# A nanobody along a strand of S-adenosylmethionine decarboxylase

A tyrosine, set between a glutamate and a lysine on a β-strand, was the landmark of this site on the S-adenosylmethionine decarboxylase proenzyme from a Euryarchaeota archaeon. All structures and binding effects here were computed, not measured.

Target: MSIGVHLVADLRGVSASKISKLPLMKEIMESAVKSGGLTKIRSHYHQFSPTGVSGVILLAESHLSFHTWPEYGFVALDIFTCGPTENAEAAFEYIIDKLSPVSVEYKKIERGAEFPRGVQKDKSQAAAAIS

Starting nanobody: QVQLQESGGGLVQAGGSLRLSCAASGILVRLTEPAWYRQTPGKQRERIAIIERSGAIKYVDSVKGRFTISRDDAKNTMYLQMNSLIPEDTAVYYCNLKYTRGETNTLFWGRGTQVTVSS

Structure prediction before any mutation:
């Protein structure tokens, strides 16, 4: 079974106003998914009081999730894809552009590196996940 | 702790030249892959020049032959020489340093400097 790449990132020095409230975070993250050519299945977000947002977007290609700490100017972000790595990287670049962090620390982790990517990801895998 | 400060931006006539500088503290430029990005309003940042770890220098087609990225390790500073400027080069220019150790990558960004090319 083809697995994929897991982008795991820490964004630092992000303006608290950009990461405090759910509506803006939802707009940014769903736009990142569209900009990257990723396919959203569904999403869920949680607004913490008074500030901070967690969210997850289920993708046909796997997922995007994030957590914000406005008090630290910090975002924890991960994007896992079984599809083209370029799509996850494009979504990641969109998020960096919109959040304008002072620094970004990230890794690209191969998941299931012994298995070929794309062998089992076509309609059969996507249909089973949705069903 | 790591700080990048761009300078040398401003207003210039089409056909003119500017030299951008990016002074770094808290990290040695020689240990990084230096790059320049630019951004016009409403668009994503575009990487226009990079010095790769190998020493190879890459440019996007729109600036190739007109712009030159360089660095001065003794001054811990990177540069972008911009010649034959055209109005389409109007943007905010950001310096960027990429530091890689093992599987971990760290990107550092400057605050940007405005370049405006009048026709």
């Amino acid at each position: 079974m083809s697995i994929g790449v897991h982008l795991v990132a820490d964004l630092r020095g992000v303006s608290a106003s950009k990461i405090s409230k759910l509506p803006l975070m939802k707009e940014i993250m769903e736009s990142a998914v569209k900009s990257g050519g990723l396919t959203k299945i569904r999403s869920h977000y949680h607004q913490f009081s008074p500030t901070g947002v967690s969210g997850v977007i289920l993708l046909a290609e796997s997922h995007l999730s994030f957590h914000t700490w406005p008090e630290y100017g910090f975002v924890a972000l991960d994007i896992f894809t079984c599809g083209p790595t370029e799509n996850a990287e494009a979504a990641f670049e969109y998020i960096i552009d919109k959040l304008s962090p002072v620094s970004v620390e990230y890794k690209k982790i191969e998941r299931g590196a012994e298995f070929p990517r794309g062998v089992q990801k076509d309609k059969s895998q996507a249909a089973a996940a949705i069903s | 702790q790591v700080q990048l400060q761009e300078s040398g931006g401003g207003l210039v006539q089409a056909g003119g030249s500017l030299r951008l500088s990016c002074a770094a503290s808290g990290i040695l430029v020689r240990l990084t892959e230096p790059a320049w990005y630019r951004q016009t309003p409403g668009k994503q940042r575009e990487r226009i020049a990079i010095i790769e770890r190998s020493g190879a220098i890459k440019y996007v087609d729109s600036v190739k032959g007109r712009f030159t990225i360089s660095r001065d390790d003794a001054k811990n500073t990177m540069y972008l020489q911009m010649n034959s400027l055209i109005p389409e080069d109007t943007a905010v220019y950001y310096c960027n340093l990429k530091y890689t150790r093992g599987e971990t990558n760290t990107l550092f960004w400057g605050r940007g400097t405005q370049v405006t090319v009048s026709s």

Numbering ran sequentially along each chain, without an antibody scheme. The binder's CDR3 lay alongside the target strand, with Asn105, Leu107 and framework Trp109 making backbone hydrogen bonds to target Tyr106, Val104 and Val102, respectively. Binder Gln39, Gln44 and Arg45 met a nearby helix around target Asp97. Each candidate was built on the baseline, the best design up to that point.

## 1. T104S and L107F

With T104S and L107F, the binder likely ranked far below the baseline. Its Thr104 had rested against target Glu105 and Lys107, and its Leu107 against target Val104 and Tyr106. No reliable binding geometry emerged, and neither swap could be blamed separately.

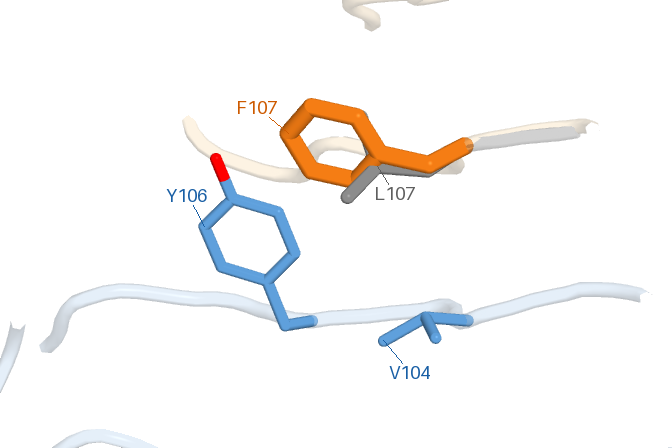
L107F overlaid on the earlier pose, with the old side chain gray, the new one orange, and target Val104 and Tyr106 blue. The close-ups each come from a single predicted structure, whose polar contacts are dashed; the description keeps to bonds found in a majority of the models.

## 2. E103A, L107F and F108Y

Incorporating E103A, L107F and F108Y was predicted to reduce affinity sharply. Binder Glu103 had only grazed the target, while Phe108 lay against target Ser103. The complex became uncertain, and the recurrence of Phe107 cast suspicion on that ring without isolating it.

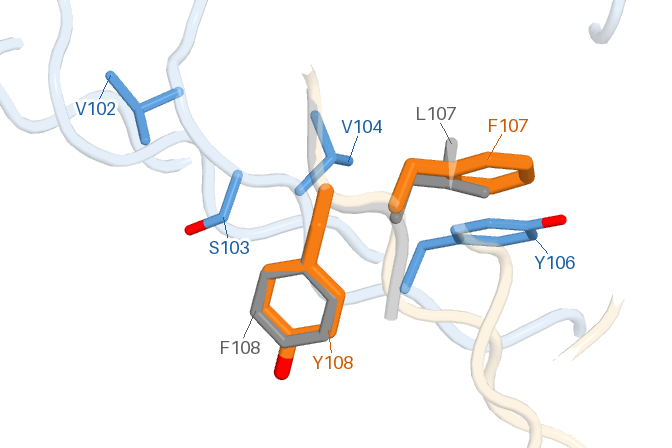
L107F and F108Y overlaid on the earlier pose beside target Ser103, Val104 and Tyr106.

## 3. N105Y and L107R

For N105Y with L107R, the computed verdict was destabilizing for binding. Both backbone bonds survived, and binder Tyr105 touched target Tyr106 and Lys108. Arg107 formed a salt bridge to target Glu93 but gave up leucine's nonpolar contacts, possibly a poor exchange. Asparagine's extra hydrogen bond also disappeared.

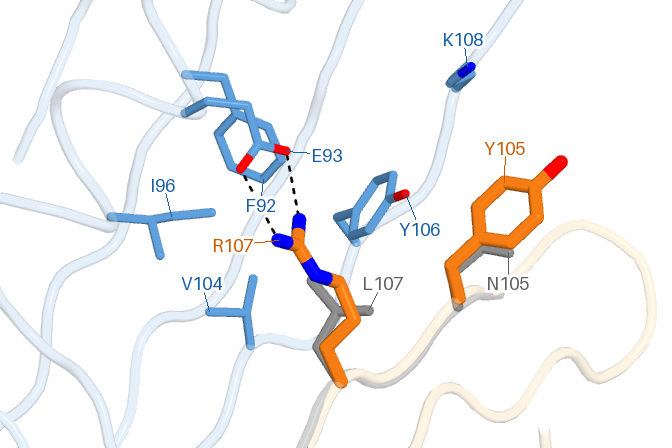
L107R and N105Y near target Glu93, Val104, Tyr106 and Lys108.

## 4. T106P and F108T

With T106P and F108T, the binder likely fell far behind the baseline. Its Thr106 had merely brushed target Val104 and Glu105, yet the candidate could not be placed reliably. Proline may have disrupted the strand, or threonine may have covered target Ser103 less well than phenylalanine.

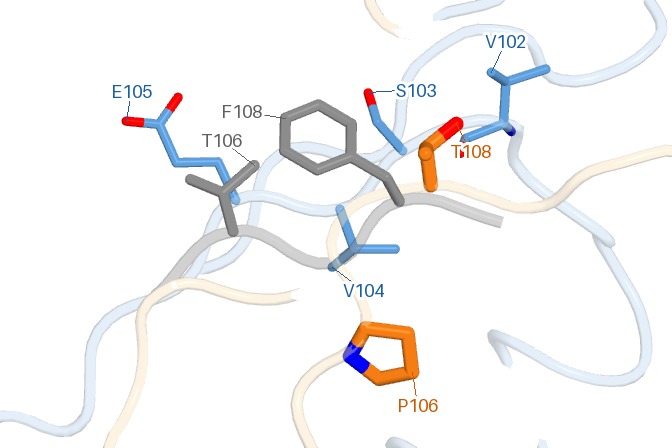
F108T and T106P overlaid on the earlier pose along target Val102 to Glu105.

## 5. N105G

Introducing N105G was expected to weaken binding greatly. Binder Asn105 had both hydrogen-bonded to target Tyr106 and leaned against it, whereas the glycine version found no dependable arrangement. Glycine can still make backbone bonds, so the lost side chain or added flexibility was probably responsible.

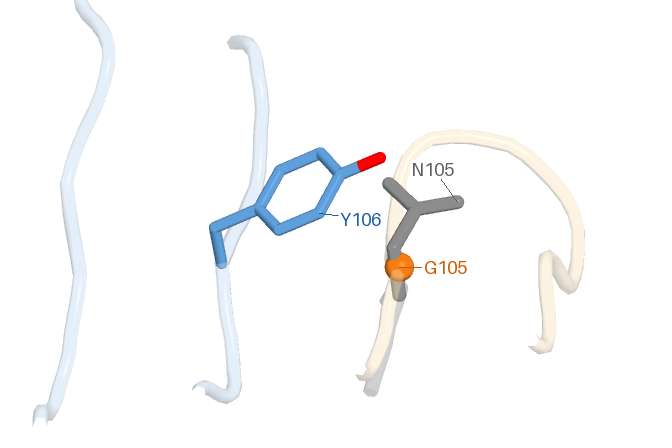
N105G beside target Tyr106.

## 6. E103P, L107I and F108L

Together, E103P, L107I and F108L were modelled as strongly destabilizing for binding. They replaced the side chains lying against target Ser103, Val104 and Tyr106 and put a proline in the loop. The resulting pose was too uncertain to say which mattered.

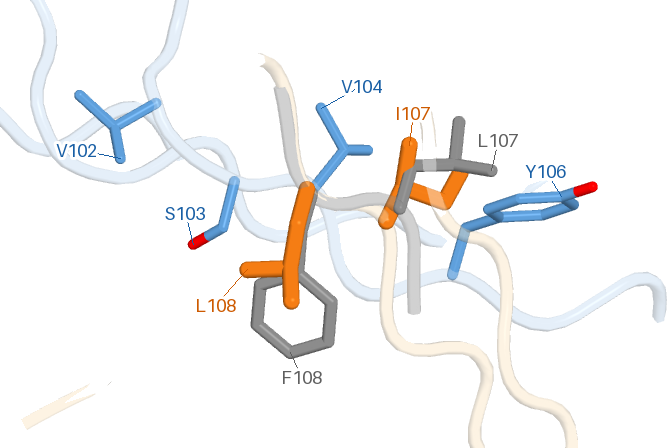
L107I and F108L overlaid on the earlier pose near target Ser103, Val104 and Tyr106.

## 7. K98V

With K98V, the binder likely ranked alongside the baseline, and the swap was not kept. Valine lost lysine's faint contact with target Tyr106. Binder Asn105 also lost its extra hydrogen bond, and Leu107 its packing against target Val104, suggesting that neither was essential.

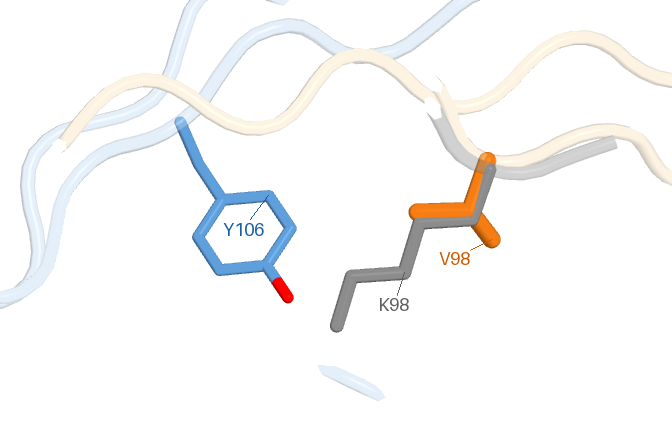
K98V near target Tyr106.

## 8. E103D and N105T

Incorporating E103D and N105T was predicted to boost affinity, and both entered the baseline. Binder Asp103 settled against target Lys107, which glutamate had only skimmed. Thr105 dropped asparagine's extra hydrogen bond but kept the backbone pairing and packing with target Tyr106. Threonine's preference for strands may have helped, as may the acid lying beside a lysine.

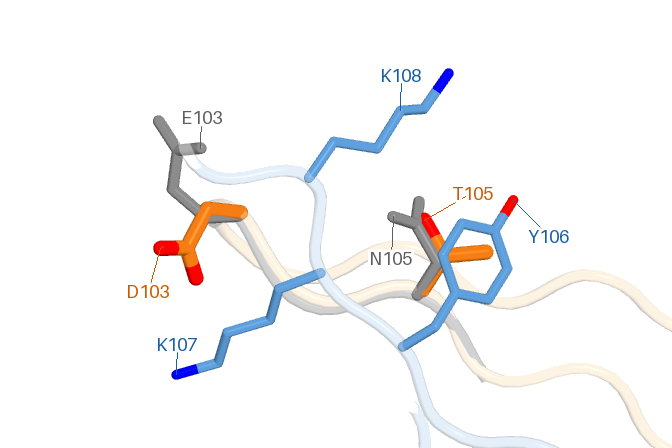
N105T and E103D beside target Tyr106, Lys107 and Lys108.

## 9. T104I and T105S

For T104I with T105S, the computed verdict was a large loss of binding. Both positions kept their partners, while binder Lys98 gained a hydrogen bond to target Tyr106 and Asp103 a salt bridge to target Lys107. These contacts did not explain the loss, though serine's weaker strand preference may have contributed.

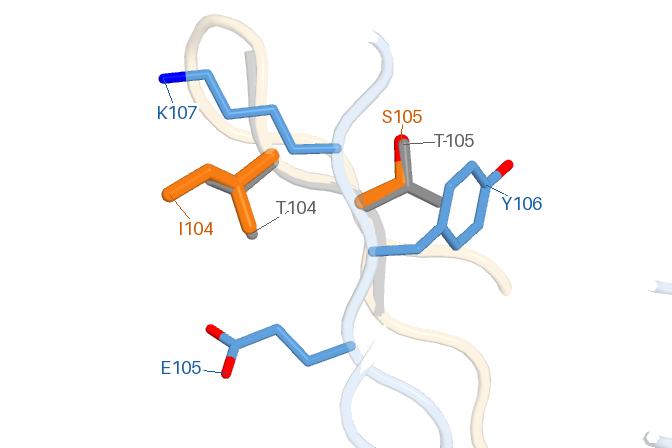
T104I and T105S against target Glu105, Tyr106 and Lys107.

## 10. D103I

With D103I, the binder likely ranked far below the baseline. Isoleucine touched target Lys107 just as aspartate had, but offered no negative charge. The inference was that this position needed to complement the lysine electrostatically as well as reach it.

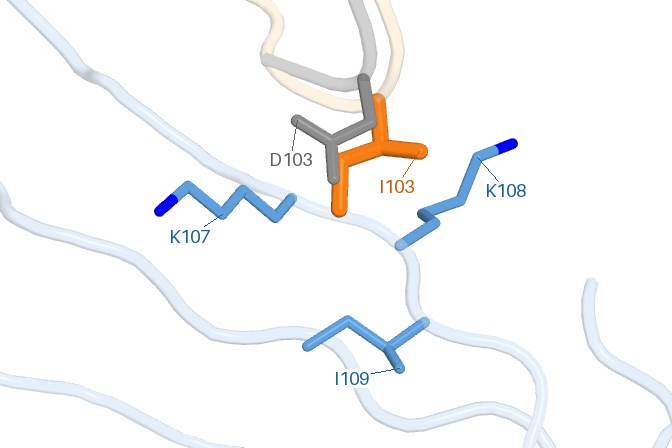
D103I near target Lys107, Lys108 and Ile109.

## 11. L107V

Introducing L107V was expected to cut affinity severely. The backbone bond to target Val104 remained, but leucine's packing against target Val104 and Tyr106 was gone. Valine, one carbon smaller, apparently could not reach that nonpolar surface, however well it suits a strand.

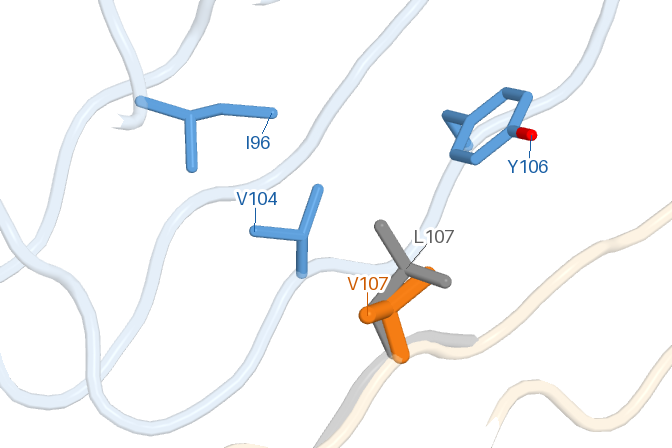
L107V facing target Ile96, Val104 and Tyr106.

## 12. T104Y and T106A

The pair T104Y and T106A was computed to destabilize binding heavily. The binder's two threonines had lain near target Glu105, and without them no trustworthy pose appeared. Tyrosine's bulk and the loss of strand-favoring residues were both plausible causes.

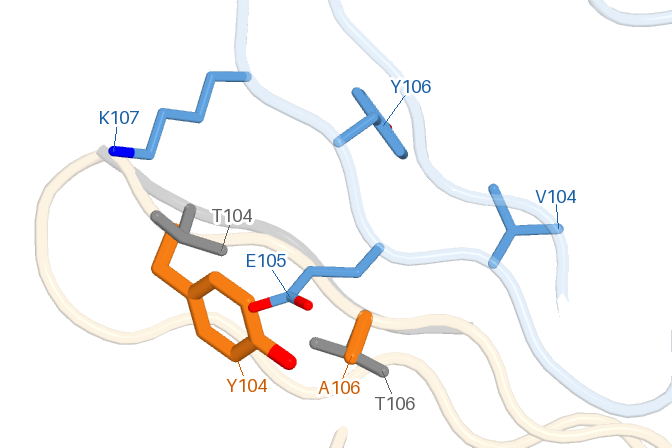
T104Y and T106A overlaid on the earlier pose along target Val104 to Lys107.

## 13. L107Y

With L107Y, the binder likely dropped far beneath the baseline. Leucine's fit against target Val104 and Tyr106 gave way to an ill-defined complex. This single swap echoed the phenylalanine candidates and suggested that an aromatic ring was too bulky here.

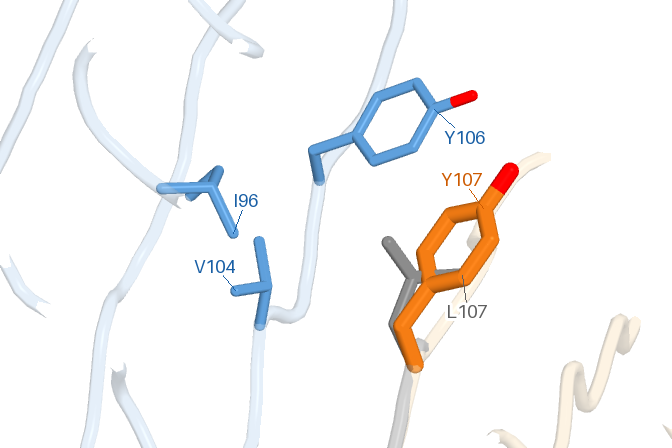
L107Y near target Ile96, Val104 and Tyr106.

## 14. T104N and T106Q

Incorporating T104N and T106Q was predicted to lower affinity greatly. The contacts around target Glu105 could no longer be assigned with confidence. Both replacements were polar, so polarity alone seemed insufficient to stand in for the two branched threonines.

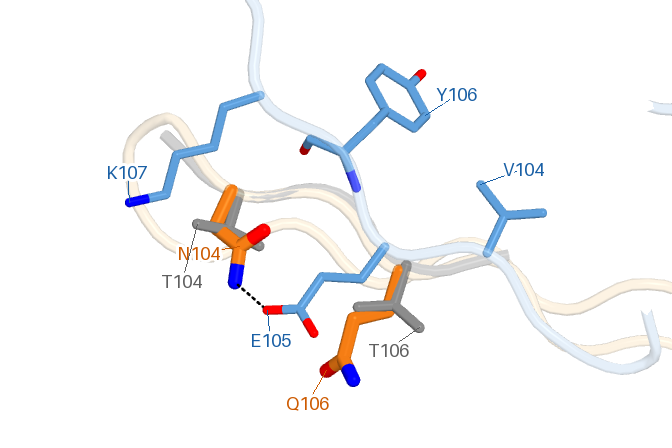
T104N and T106Q along target Val104 to Lys107.

## 15. L31E

For L31E, the computed verdict was stabilizing for binding, and the swap joined the baseline. Neither leucine nor glutamate at this CDR1 position made a lasting contact with the target. The contacts therefore gave no explanation, leaving an indirect effect on loop shape or overall charge as conjecture.

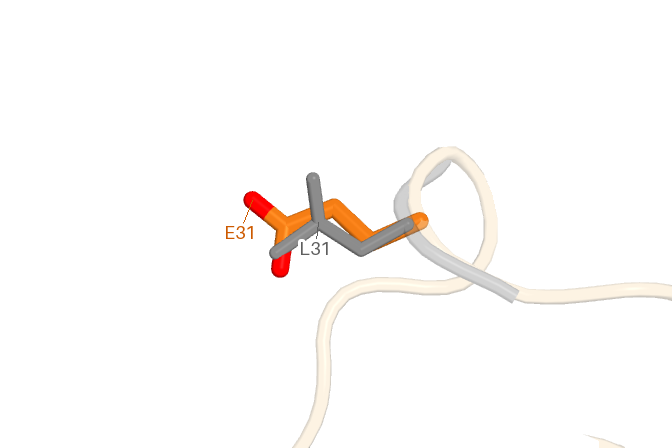
L31E, with no target residue close enough to show.

## 16. D103W

With D103W, the binder likely ranked far below the baseline. Tryptophan lay against target Ile109 instead of Lys107, and binder Trp109 lost its packing against target Val102. As with isoleucine, a hydrophobic contact seemed a poor substitute for an acid beside the lysine.

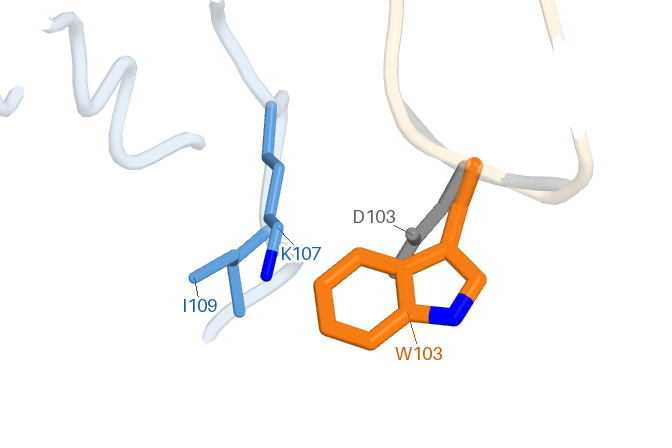
D103W near target Lys107 and Ile109.

## 17. T105I

Introducing T105I was expected to leave affinity about the same, so threonine stayed. Isoleucine preserved both the backbone bond and the packing with target Tyr106. Their shared β-branched shape therefore appeared to matter more than threonine's hydroxyl.

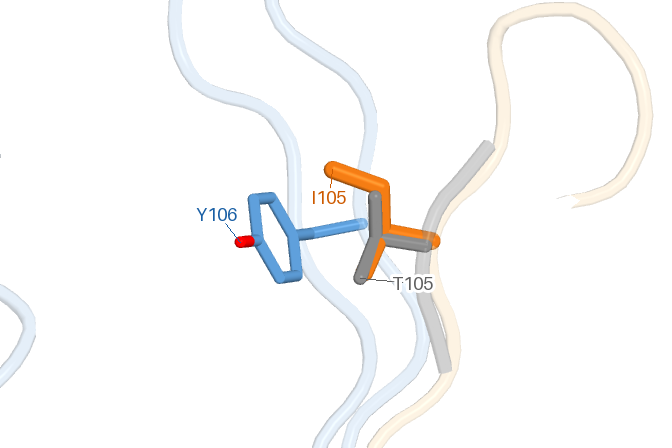
T105I against target Tyr106.

## 18. T104Q, L107I and F108I

Together, T104Q, L107I and F108I were modelled as stabilizing for binding, and all were kept. Binder Gln104 still met target Glu105 and Lys107, and Ile108 still met target Ser103. Ile107 retained the backbone bond to target Val104 and, unlike valine, reached target Tyr106.

The framework contacts shifted too. Binder Gln39 and Arg45 lost hydrogen bonds to target Asp97, while Gln44 gained contact with target Lys98, and Arg45 with target Ser100 and the Pro101 backbone. No single swap could take the credit, and L107I had also appeared in a much poorer candidate.

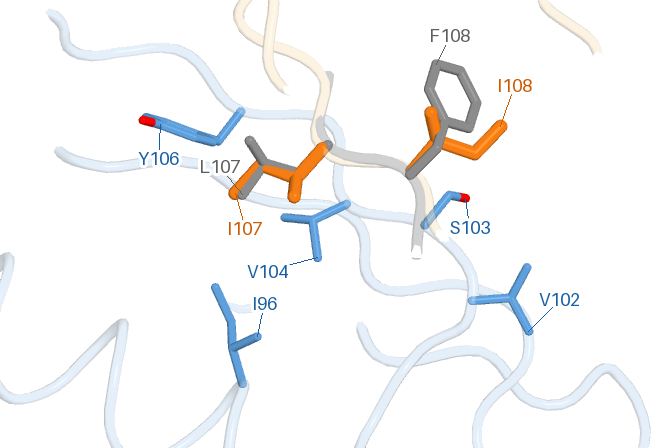
L107I and F108I beside target Ile96, Ser103, Val104 and Tyr106.

## What this target wanted

The best design carried L31E, E103D, T104Q, N105T, L107I and F108I. It was predicted to bind far better than the start, with a confidently modelled interface.

Final nanobody: QVQLQESGGGLVQAGGSLRLSCAASGILVRETEPAWYRQTPGKQRERIAIIERSGAIKYVDSVKGRFTISRDDAKNTMYLQMNSLIPEDTAVYYCNLKYTRGDQTTIIWGRGTQVTVSS

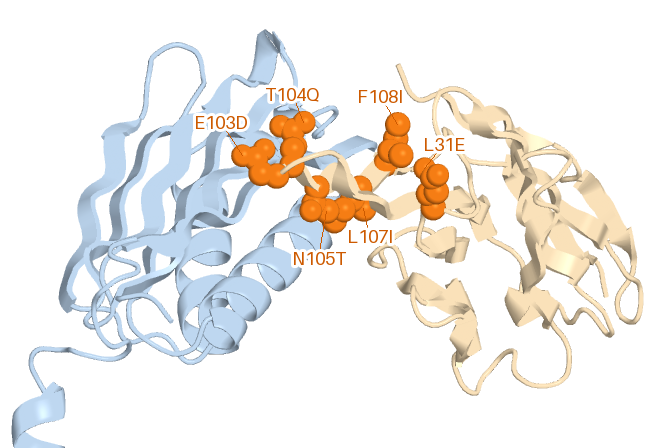
The final complex, with the target pale blue, the binder pale orange and side chains that differ from the start as orange spheres.

The predictions favored strand pairing from binder positions 105, 107 and 109 to target Tyr106, Val104 and Val102, supported by framework Gln44 and Arg45 around target Asp97 to Pro101. Against target Tyr106, they preferred threonine or isoleucine at binder position 105, and leucine or, in suitable company, isoleucine at 107. Aspartate suited position 103, where it finally formed a salt bridge to target Lys107. Threonine or glutamine served at binder position 104 and phenylalanine or isoleucine at 108, while Glu31 helped without steady contact.

They disfavored glycine at binder position 105, hydrophobic replacements at 103, and valine or aromatic rings at 107. Arginine at 107, serine or tyrosine at 105, loop prolines and every tested replacement of binder Thr106 also fared poorly, although those were tried only alongside other swaps.